# Fitting a nanobody to a bacterial Se/S carrier-like domain

The site considered here, on a bacterial putative Se/S carrier protein-like domain-containing protein, poses a problem of mixed chemistry. A helix and neighbouring strands present largely hydrocarbon side chains, while an adjoining loop exposes polar groups and backbone. A binder must cover the nonpolar surface and also compensate any polar group that it takes away from water.

Target sequence: MAQGVILFPSIHFALRAEKLVKQKGILHKLIPVPRHLSSDCGVCLRVPWEKKEEVLGILGQGSVKVDGAHPLPDKS

Starting nanobody (VHH): EVQLVESGGGLVQPGRSLTLSCAASGFSIINAPRGWYRQAPGKQRELVAAIDRGGTEYADSVKGRFTISRDNAKNSIYLQMNSLRPEDTALYYCAAYSVRREQFYWGQGTQVTVSS

Here is the predicted structure of the unmutated complex.
Amino acid sequence: MAQGVILFPSIHFALRAEKLVKQKGILHKLIPVPRHLSSDCGVCLRVPWEKKEEVLGILGQGSVKVDGAHPLPDKS
Amino acid sequence: EVQLVESGGGLVQPGRSLTLSCAASGFSIINAPRGWYRQAPGKQRELVAAIDRGGTEYADSVKGRFTISRDNAKNSIYLQMNSLRPEDTALYYCAAYSVRREQFYWGQGTQVTVSS
């Protein structure tokens, strides 16, 4: 399953995002920002990439600021 | 072992001040997101103050009254709470991200009670 990350400007938005996504039952994890990306927060939300638009919609409705969304390389 | 220990809570009168401390052991919080959260009875846990590479952030309800700070040598963060109000009464938790463990850790909390 392809993964991607959502980047945030601060820990506040990252934790709010995790809560909202968890409430919707979407697979997720807060992970360190991958080495090829950068963020002032230092952590990002990993989600299935096929769920990216759904996640961004949820975060937008919850007024969560997002700095970007990026696919992750397949690890296999 | 990974541990966050809060201290400094207590019973104080409105308008007074308290300083909360949180010390981390078993992992470094120096370059990781960390902060203070609180939970009042019957309410959801909420952000109070946070610090990361980009700076500090405060909940609107505490701006101008509370200040988060850090002491890298002691692997610790602090919360200076001024002009305390009864609505600040809550269990205050320290939270910090562990890069090695890829998860947030939470302390057991320190009680702050603001009452006449």
């Amino acid at each position: 399953m392809a993964q991607g990350v959502i980047l945030f400007p601060s820990i506040h938005f990252a934790l709010r995002a995790e809560k909202l996504v968890k409430q919707k039952g979407i697979l997720h994890k807060l992970i360190p920002v991958p080495r090829h990306l950068s963020s002032d927060c230092g952590v990002c939300l990993r989600v299935p990439w096929e769920k990216k638009e759904e996640v961004l919609g949820i975060l937008g409705q919850g007024s969560v600021k997002v700095d970007g969304a990026h696919p992750l390389p397949d690890k296999s | 072992e990974v541990q966050l220990v809060e201290s400094g809570g207590g019973l104080v009168q409105p308008g007074r001040s308290l300083t909360l401390s949180c010390a981390a052991s078993g992992f470094s919080i120096i370059n990781a997101p960390r902060g203070w959260y609180r939970q009042a009875p019957g309410k959801q846990r909420e952000l109070v103050a946070a610090i990361d590479r980009g700076g500090t952030e405060y909940a609107d309800s505490v701006k101008g009254r509370f200040t988060i700070s850090r002491d890298n040598a002691k692997n610790s963060i602090y919360l200076q709470m001024n002009s305390l109000r009864p609505e600040d009464t809550a269990l205050y938790y320290c939270a910090a991200y562990s890069v090695r463990r890829e998860q947030f850790y939470w302390g057991q909390g320190t009680q702050v009670t603001v009452s006449s």

Residues are numbered sequentially along each chain, not by an antibody scheme. All structures and mutational effects are computed predictions, not measurements. Each trial modifies the best design so far, called the baseline.

## 1. Y97V

With Y97V, the binder is predicted to grip the target less well. Tyr97, in the binder's CDR3, lies against the target's strand residues Leu30, Ile31, Pro32 and Val43, and hydrogen-bonds to the Leu30 backbone. The valine variant cannot be placed reliably on the target. Its short, branched side chain probably cannot span the surface that the ring covers. Tyr97 stays.

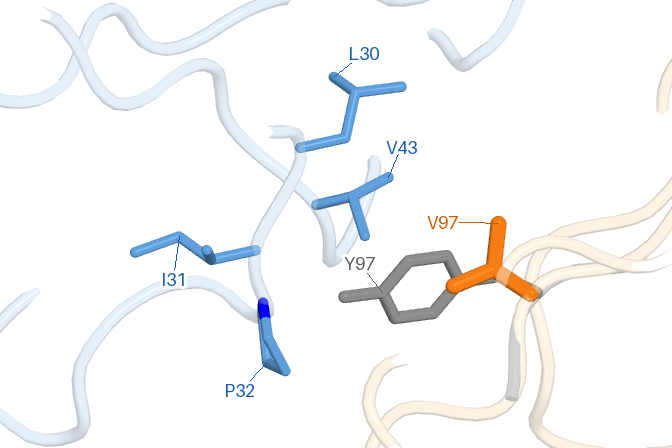
Y97V superimposed on the baseline pose, with the old side chain in gray, the new one in orange, and target Leu30, Ile31, Pro32 and Val43 in blue. In every panel, a dashed line is a polar contact in that particular model; a bond that most other predictions lack is treated as absent in the text.

## 2. D52S/Y97F

Where D52S/Y97F is introduced, predicted affinity climbs. In CDR2, Asp52 touches target Cys41 and hydrogen-bonds to the backbone of target Ile11; Ser52 bonds instead to the backbone of target Asp40. Phe97 loses tyrosine's hydrogen bond but keeps its packing, so the hydroxyl appears dispensable. Binder Pro33 also gains contact with target Gly42. This trial cannot divide the credit between the mutations, and both enter the baseline.

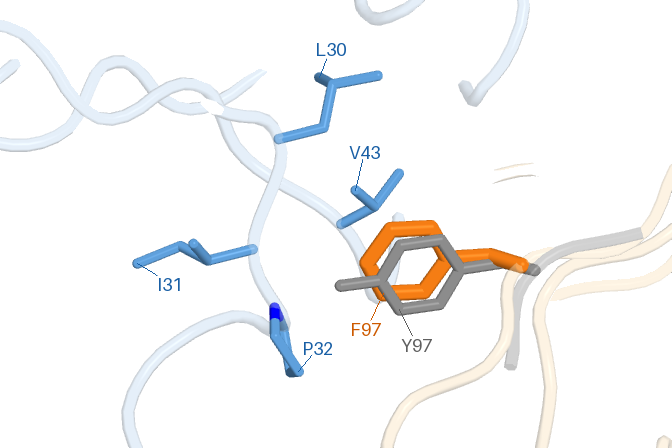
Y97F beside target Leu30, Ile31, Pro32 and Val43.

## 3. R34A

Owing to R34A, the modelled interaction is greatly reinforced. Arginine and alanine at this CDR1 position both merely graze target Ile11, so direct contacts do not explain the gain. Removing a long, charged side chain may let nearby binder residues settle more favorably. Ala34 is carried forward.

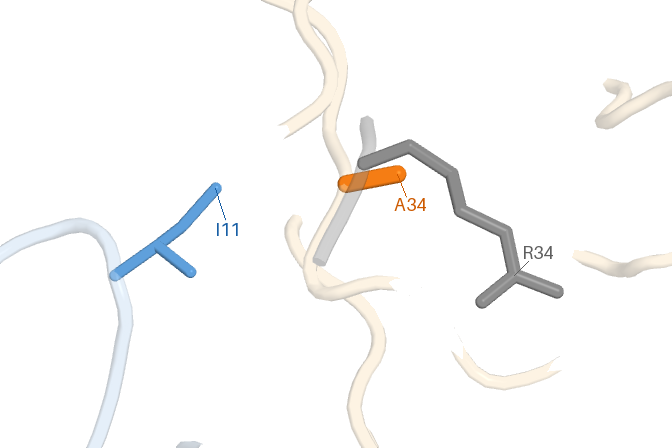
R34A shown with target Ile11.

## 4. S52D

The binder with S52D is a stronger predicted hit than the baseline. Both side chains touch target Cys41, but the hydrogen bond moves along the target backbone from Asp40 to Gly42. Aspartate may suit this loop's geometry better.

Because this reversion helps, Y97F is the likelier source of the gain in trial 2, although R34A has since changed the background. The baseline is now the starting sequence with R34A/Y97F.

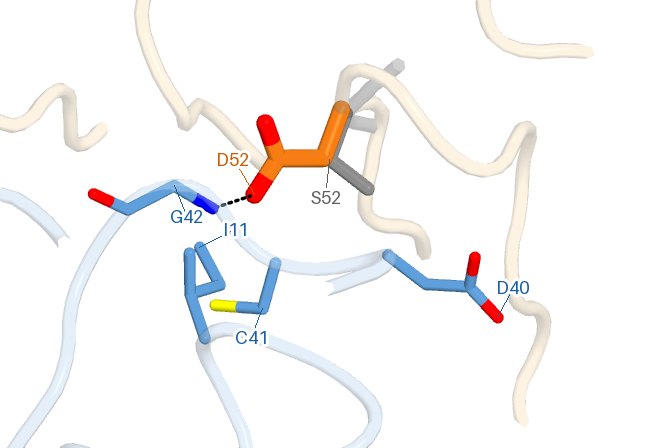
S52D among target Ile11, Asp40, Cys41 and Gly42.

## 5. F104W

With F104W, the binder is expected to hold the target far more weakly. Phe104, in CDR3, bridges the target's helix residues Ile11 and Leu15 and its strand residues Leu30 and Val43. Tryptophan keeps the other contacts but loses Val43, suggesting that the larger ring seats poorly in this hydrophobic patch. Phe104 is retained.

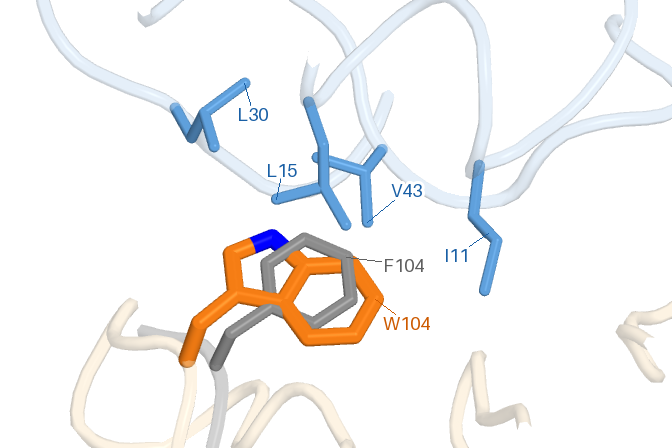
F104W against target Ile11, Leu15, Leu30 and Val43.

## 6. F97R

Where F97R is made, computed affinity falls steeply. Phe97 covers target Leu30, Ile31, Pro32 and Val43, whereas the arginine variant has no dependable binding geometry. A flexible, charged side chain is presumably a poor substitute for a ring on this nonpolar surface. The baseline stands.

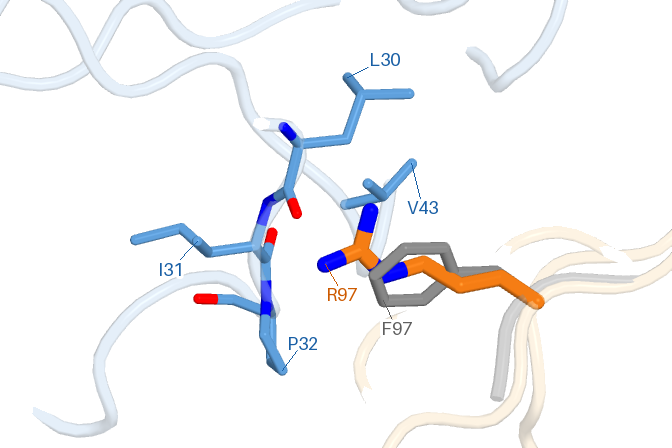
F97R overlaid on the baseline pose, with target Leu30, Ile31, Pro32 and Val43.

## 7. F104V

As a result of F104V, the predicted interaction is undermined. Valine reaches only target Leu15, giving up Ile11, Leu30 and Val43. Target Ile11 also exchanges its contact with binder Ala50 for one with Pro33. The penalty is milder than with tryptophan, so underfilling this space may cost less than overfilling it. Phe104 stays.

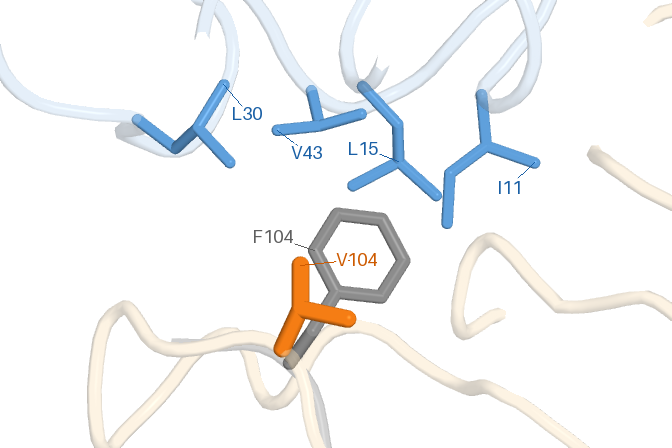
F104V beside target Ile11, Leu15, Leu30 and Val43.

## 8. F97D/E102D

The binder with F97D/E102D is predicted to be a far weaker hit than the baseline. Before mutation, Phe97 covers the nonpolar strand surface, while Glu102, also in CDR3, rests against target Lys29 and Pro32 and makes a backbone hydrogen bond to Lys29. The variant yields no trustworthy complex. Placing a carboxylate on the hydrocarbon surface is a plausible cause, but shortening residue 102 may contribute. Neither mutation is kept.

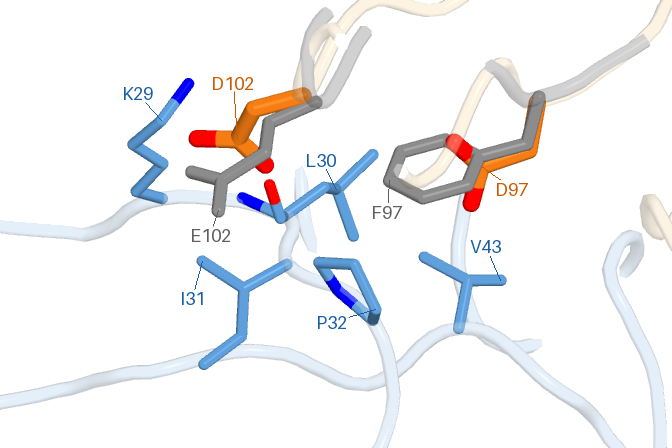
F97D/E102D superimposed on the baseline pose, with target Lys29, Leu30, Ile31, Pro32 and Val43.

## 9. G54H

With G54H, the modelled grip is much poorer. Gly54, in CDR2, forms a backbone-to-backbone hydrogen bond with target Asp40. Histidine loses that bond, instead leaning on Asp40 and bonding to the backbone of target Ser39. Glycine, which lacks a side chain, probably permits a close approach or a loop conformation that these new contacts cannot replace. Gly54 remains.

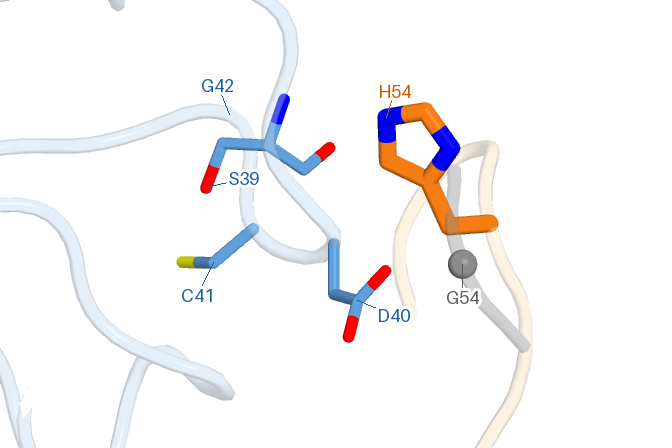
G54H alongside target Ser39, Asp40, Cys41 and Gly42.

## 10. F97I

Where F97I is introduced, expected affinity drops sharply. The ring's packing on target Leu30, Ile31, Pro32 and Val43 gives way to a complex too uncertain to interpret. Since isoleucine is also nonpolar, hydrophobicity alone seems insufficient, and the breadth of an aromatic face probably matters. Phe97 is retained.

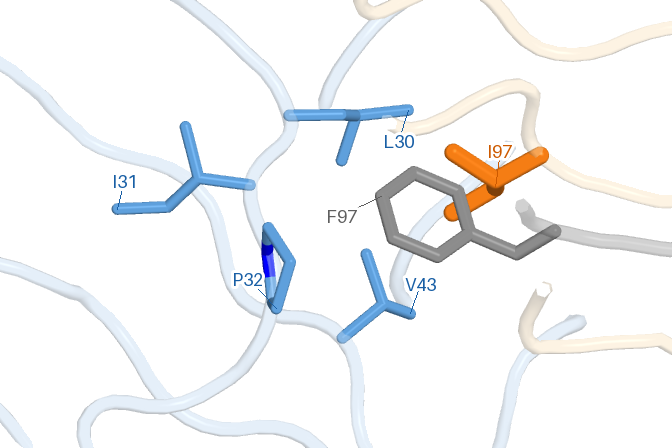
F97I with target Leu30, Ile31, Pro32 and Val43.

## 11. E57V

Because of E57V, the computed interaction is weakened. Glu57, in CDR2, hydrogen-bonds to the target's loop residue Ser10. Valine is shorter, has no side-chain acceptor and only brushes that serine. The lost bond is the simplest explanation, and Glu57 stays.

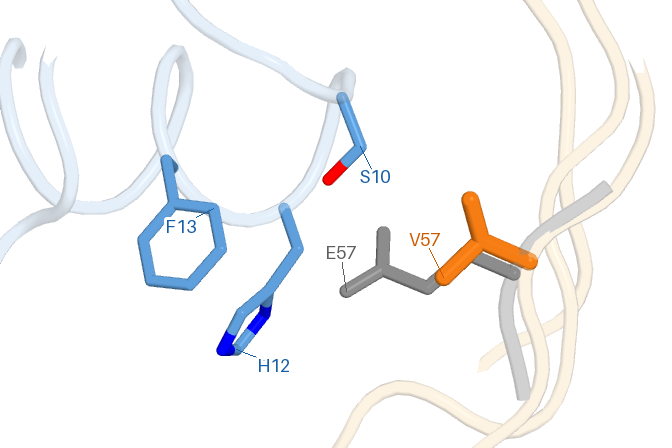
E57V near target Ser10, His12 and Phe13.

## 12. D52N/S98D

The binder with D52N/S98D is a much weaker predicted hit than the baseline. Asn52 still touches target Cys41 and adds Ser10, but its hydrogen bond goes to the backbone of target Ile11 instead of Gly42. Binder Arg53 gains a main-chain bond with target Asp40. Residue 98, in CDR3, makes no consistent target contact before or after.

The contacts do not readily explain so large a loss, which could reflect the charge removed at 52, the charge added at 98, or both. Neither mutation is kept.

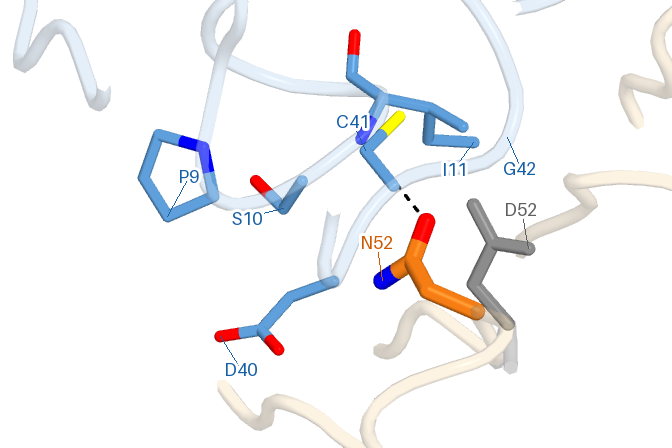
D52N among target Pro9, Ser10, Ile11, Asp40, Cys41 and Gly42.

## 13. D52V

With D52V, the binder is predicted to grip far less well. Valine preserves contact with target Cys41, but its side chain cannot hydrogen-bond to the Gly42 backbone. This target loop appears to need a polar partner as well as packing. Asp52 remains.

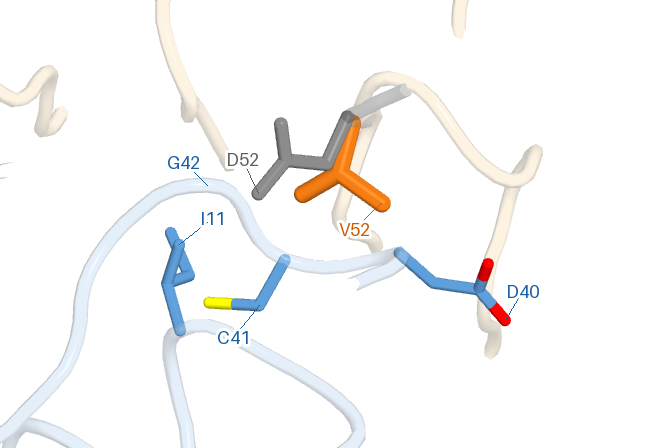
D52V beside target Ile11, Asp40, Cys41 and Gly42.

## 14. G54K/F104M

Where G54K/F104M is made, modelled affinity declines steeply. Lys54 lies against target Ser39 and Asp40 without glycine's backbone bond. Met104 keeps target Ile11 and Leu15 but loses Leu30 and Val43. Elsewhere, binder Pro33 replaces Ala50 against target Ile11, and binder Glu102 no longer packs against target Lys29. Either mutation could account for the loss, and the baseline is unchanged.

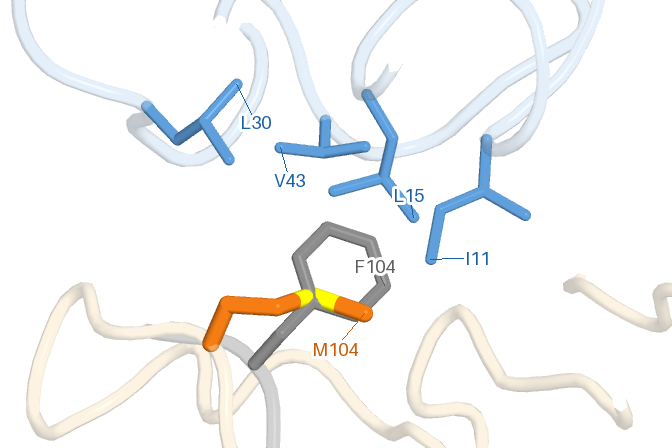
F104M against target Ile11, Leu15, Leu30 and Val43.

## 15. D52P

Owing to D52P, the predicted interaction is severely undermined. Like valine, proline touches target Cys41 but forfeits the bond to Gly42, again pointing to a need for a polar side chain. Its constrained backbone may also strain CDR2. Asp52 is retained.

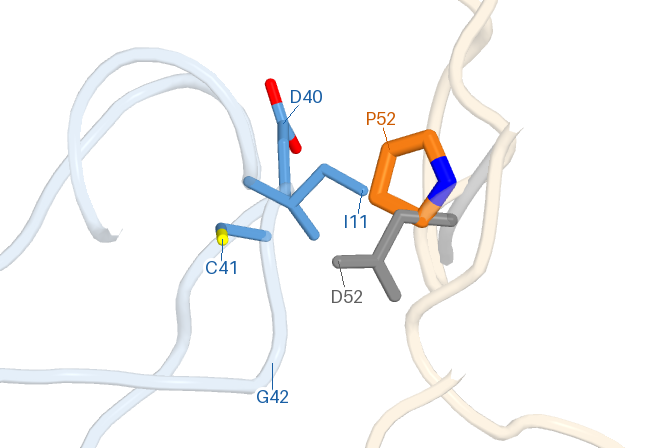
D52P with target Ile11, Asp40, Cys41 and Gly42.

## 16. F97V

The binder with F97V is computed to be a far weaker hit than the baseline. Without the ring that covers target Leu30, Ile31, Pro32 and Val43, no reliable binding mode emerges. As in trial 1, valine seems too small for this surface. Phe97 stays.

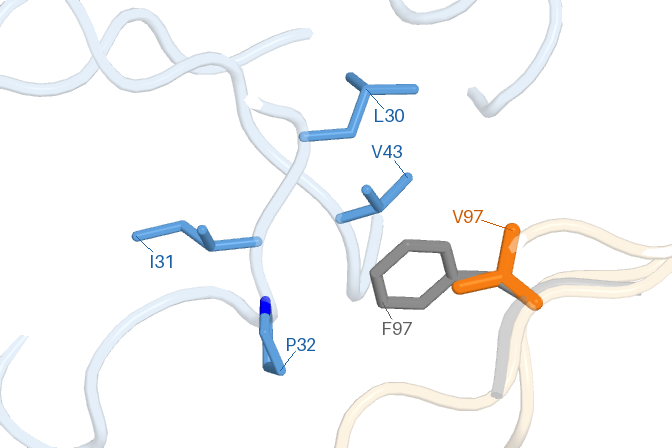
F97V overlaid on the baseline pose, with target Leu30, Ile31, Pro32 and Val43.

## The highest-ranked design

The best design is the baseline established in trial 4. It differs from the start by R34A/Y97F, is predicted to bind far better, and has a confidently modelled interface.

Final sequence: EVQLVESGGGLVQPGRSLTLSCAASGFSIINAPAGWYRQAPGKQRELVAAIDRGGTEYADSVKGRFTISRDNAKNSIYLQMNSLRPEDTALYYCAAFSVRREQFYWGQGTQVTVSS

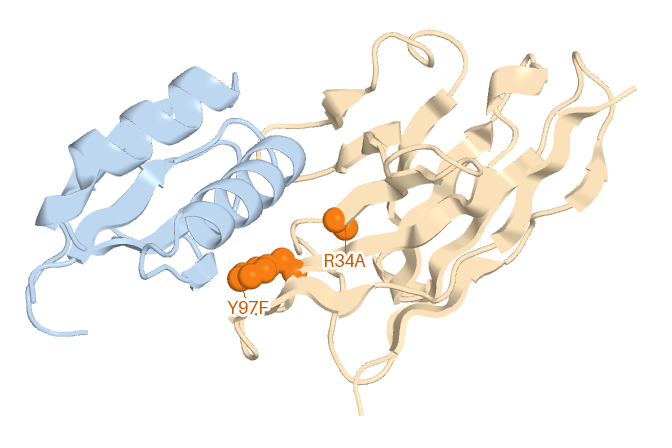
The final complex, with the target in pale blue, the binder in pale orange and the side chains changed by R34A/Y97F as orange spheres.

## What this target wants from a binder

On the nonpolar surface, the predictions favor phenylalanine at binder positions 97 and 104. Phe97 covers target Leu30, Ile31, Pro32 and Val43; tyrosine also fits, but variants with aliphatic or charged replacements fare poorly. Phe104 spans helix and strands, and outranks both the larger tryptophan and the smaller valine. Binder Pro33, Tyr37, Ala50, Val99, Glu102 and Trp106 add surrounding contacts, although no trial isolates their contributions.

At the target's loops, the predictions favor hydrogen bonds from CDR2: Asp52 to the backbone of target Gly42, Gly54 to the backbone of target Asp40, and Glu57 to target Ser10. They argue against nonpolar residues at binder positions 52 and 57, and against bulk at 54. At binder position 34, they strongly favor a small, neutral alanine over arginine, even though neither makes much contact with the target.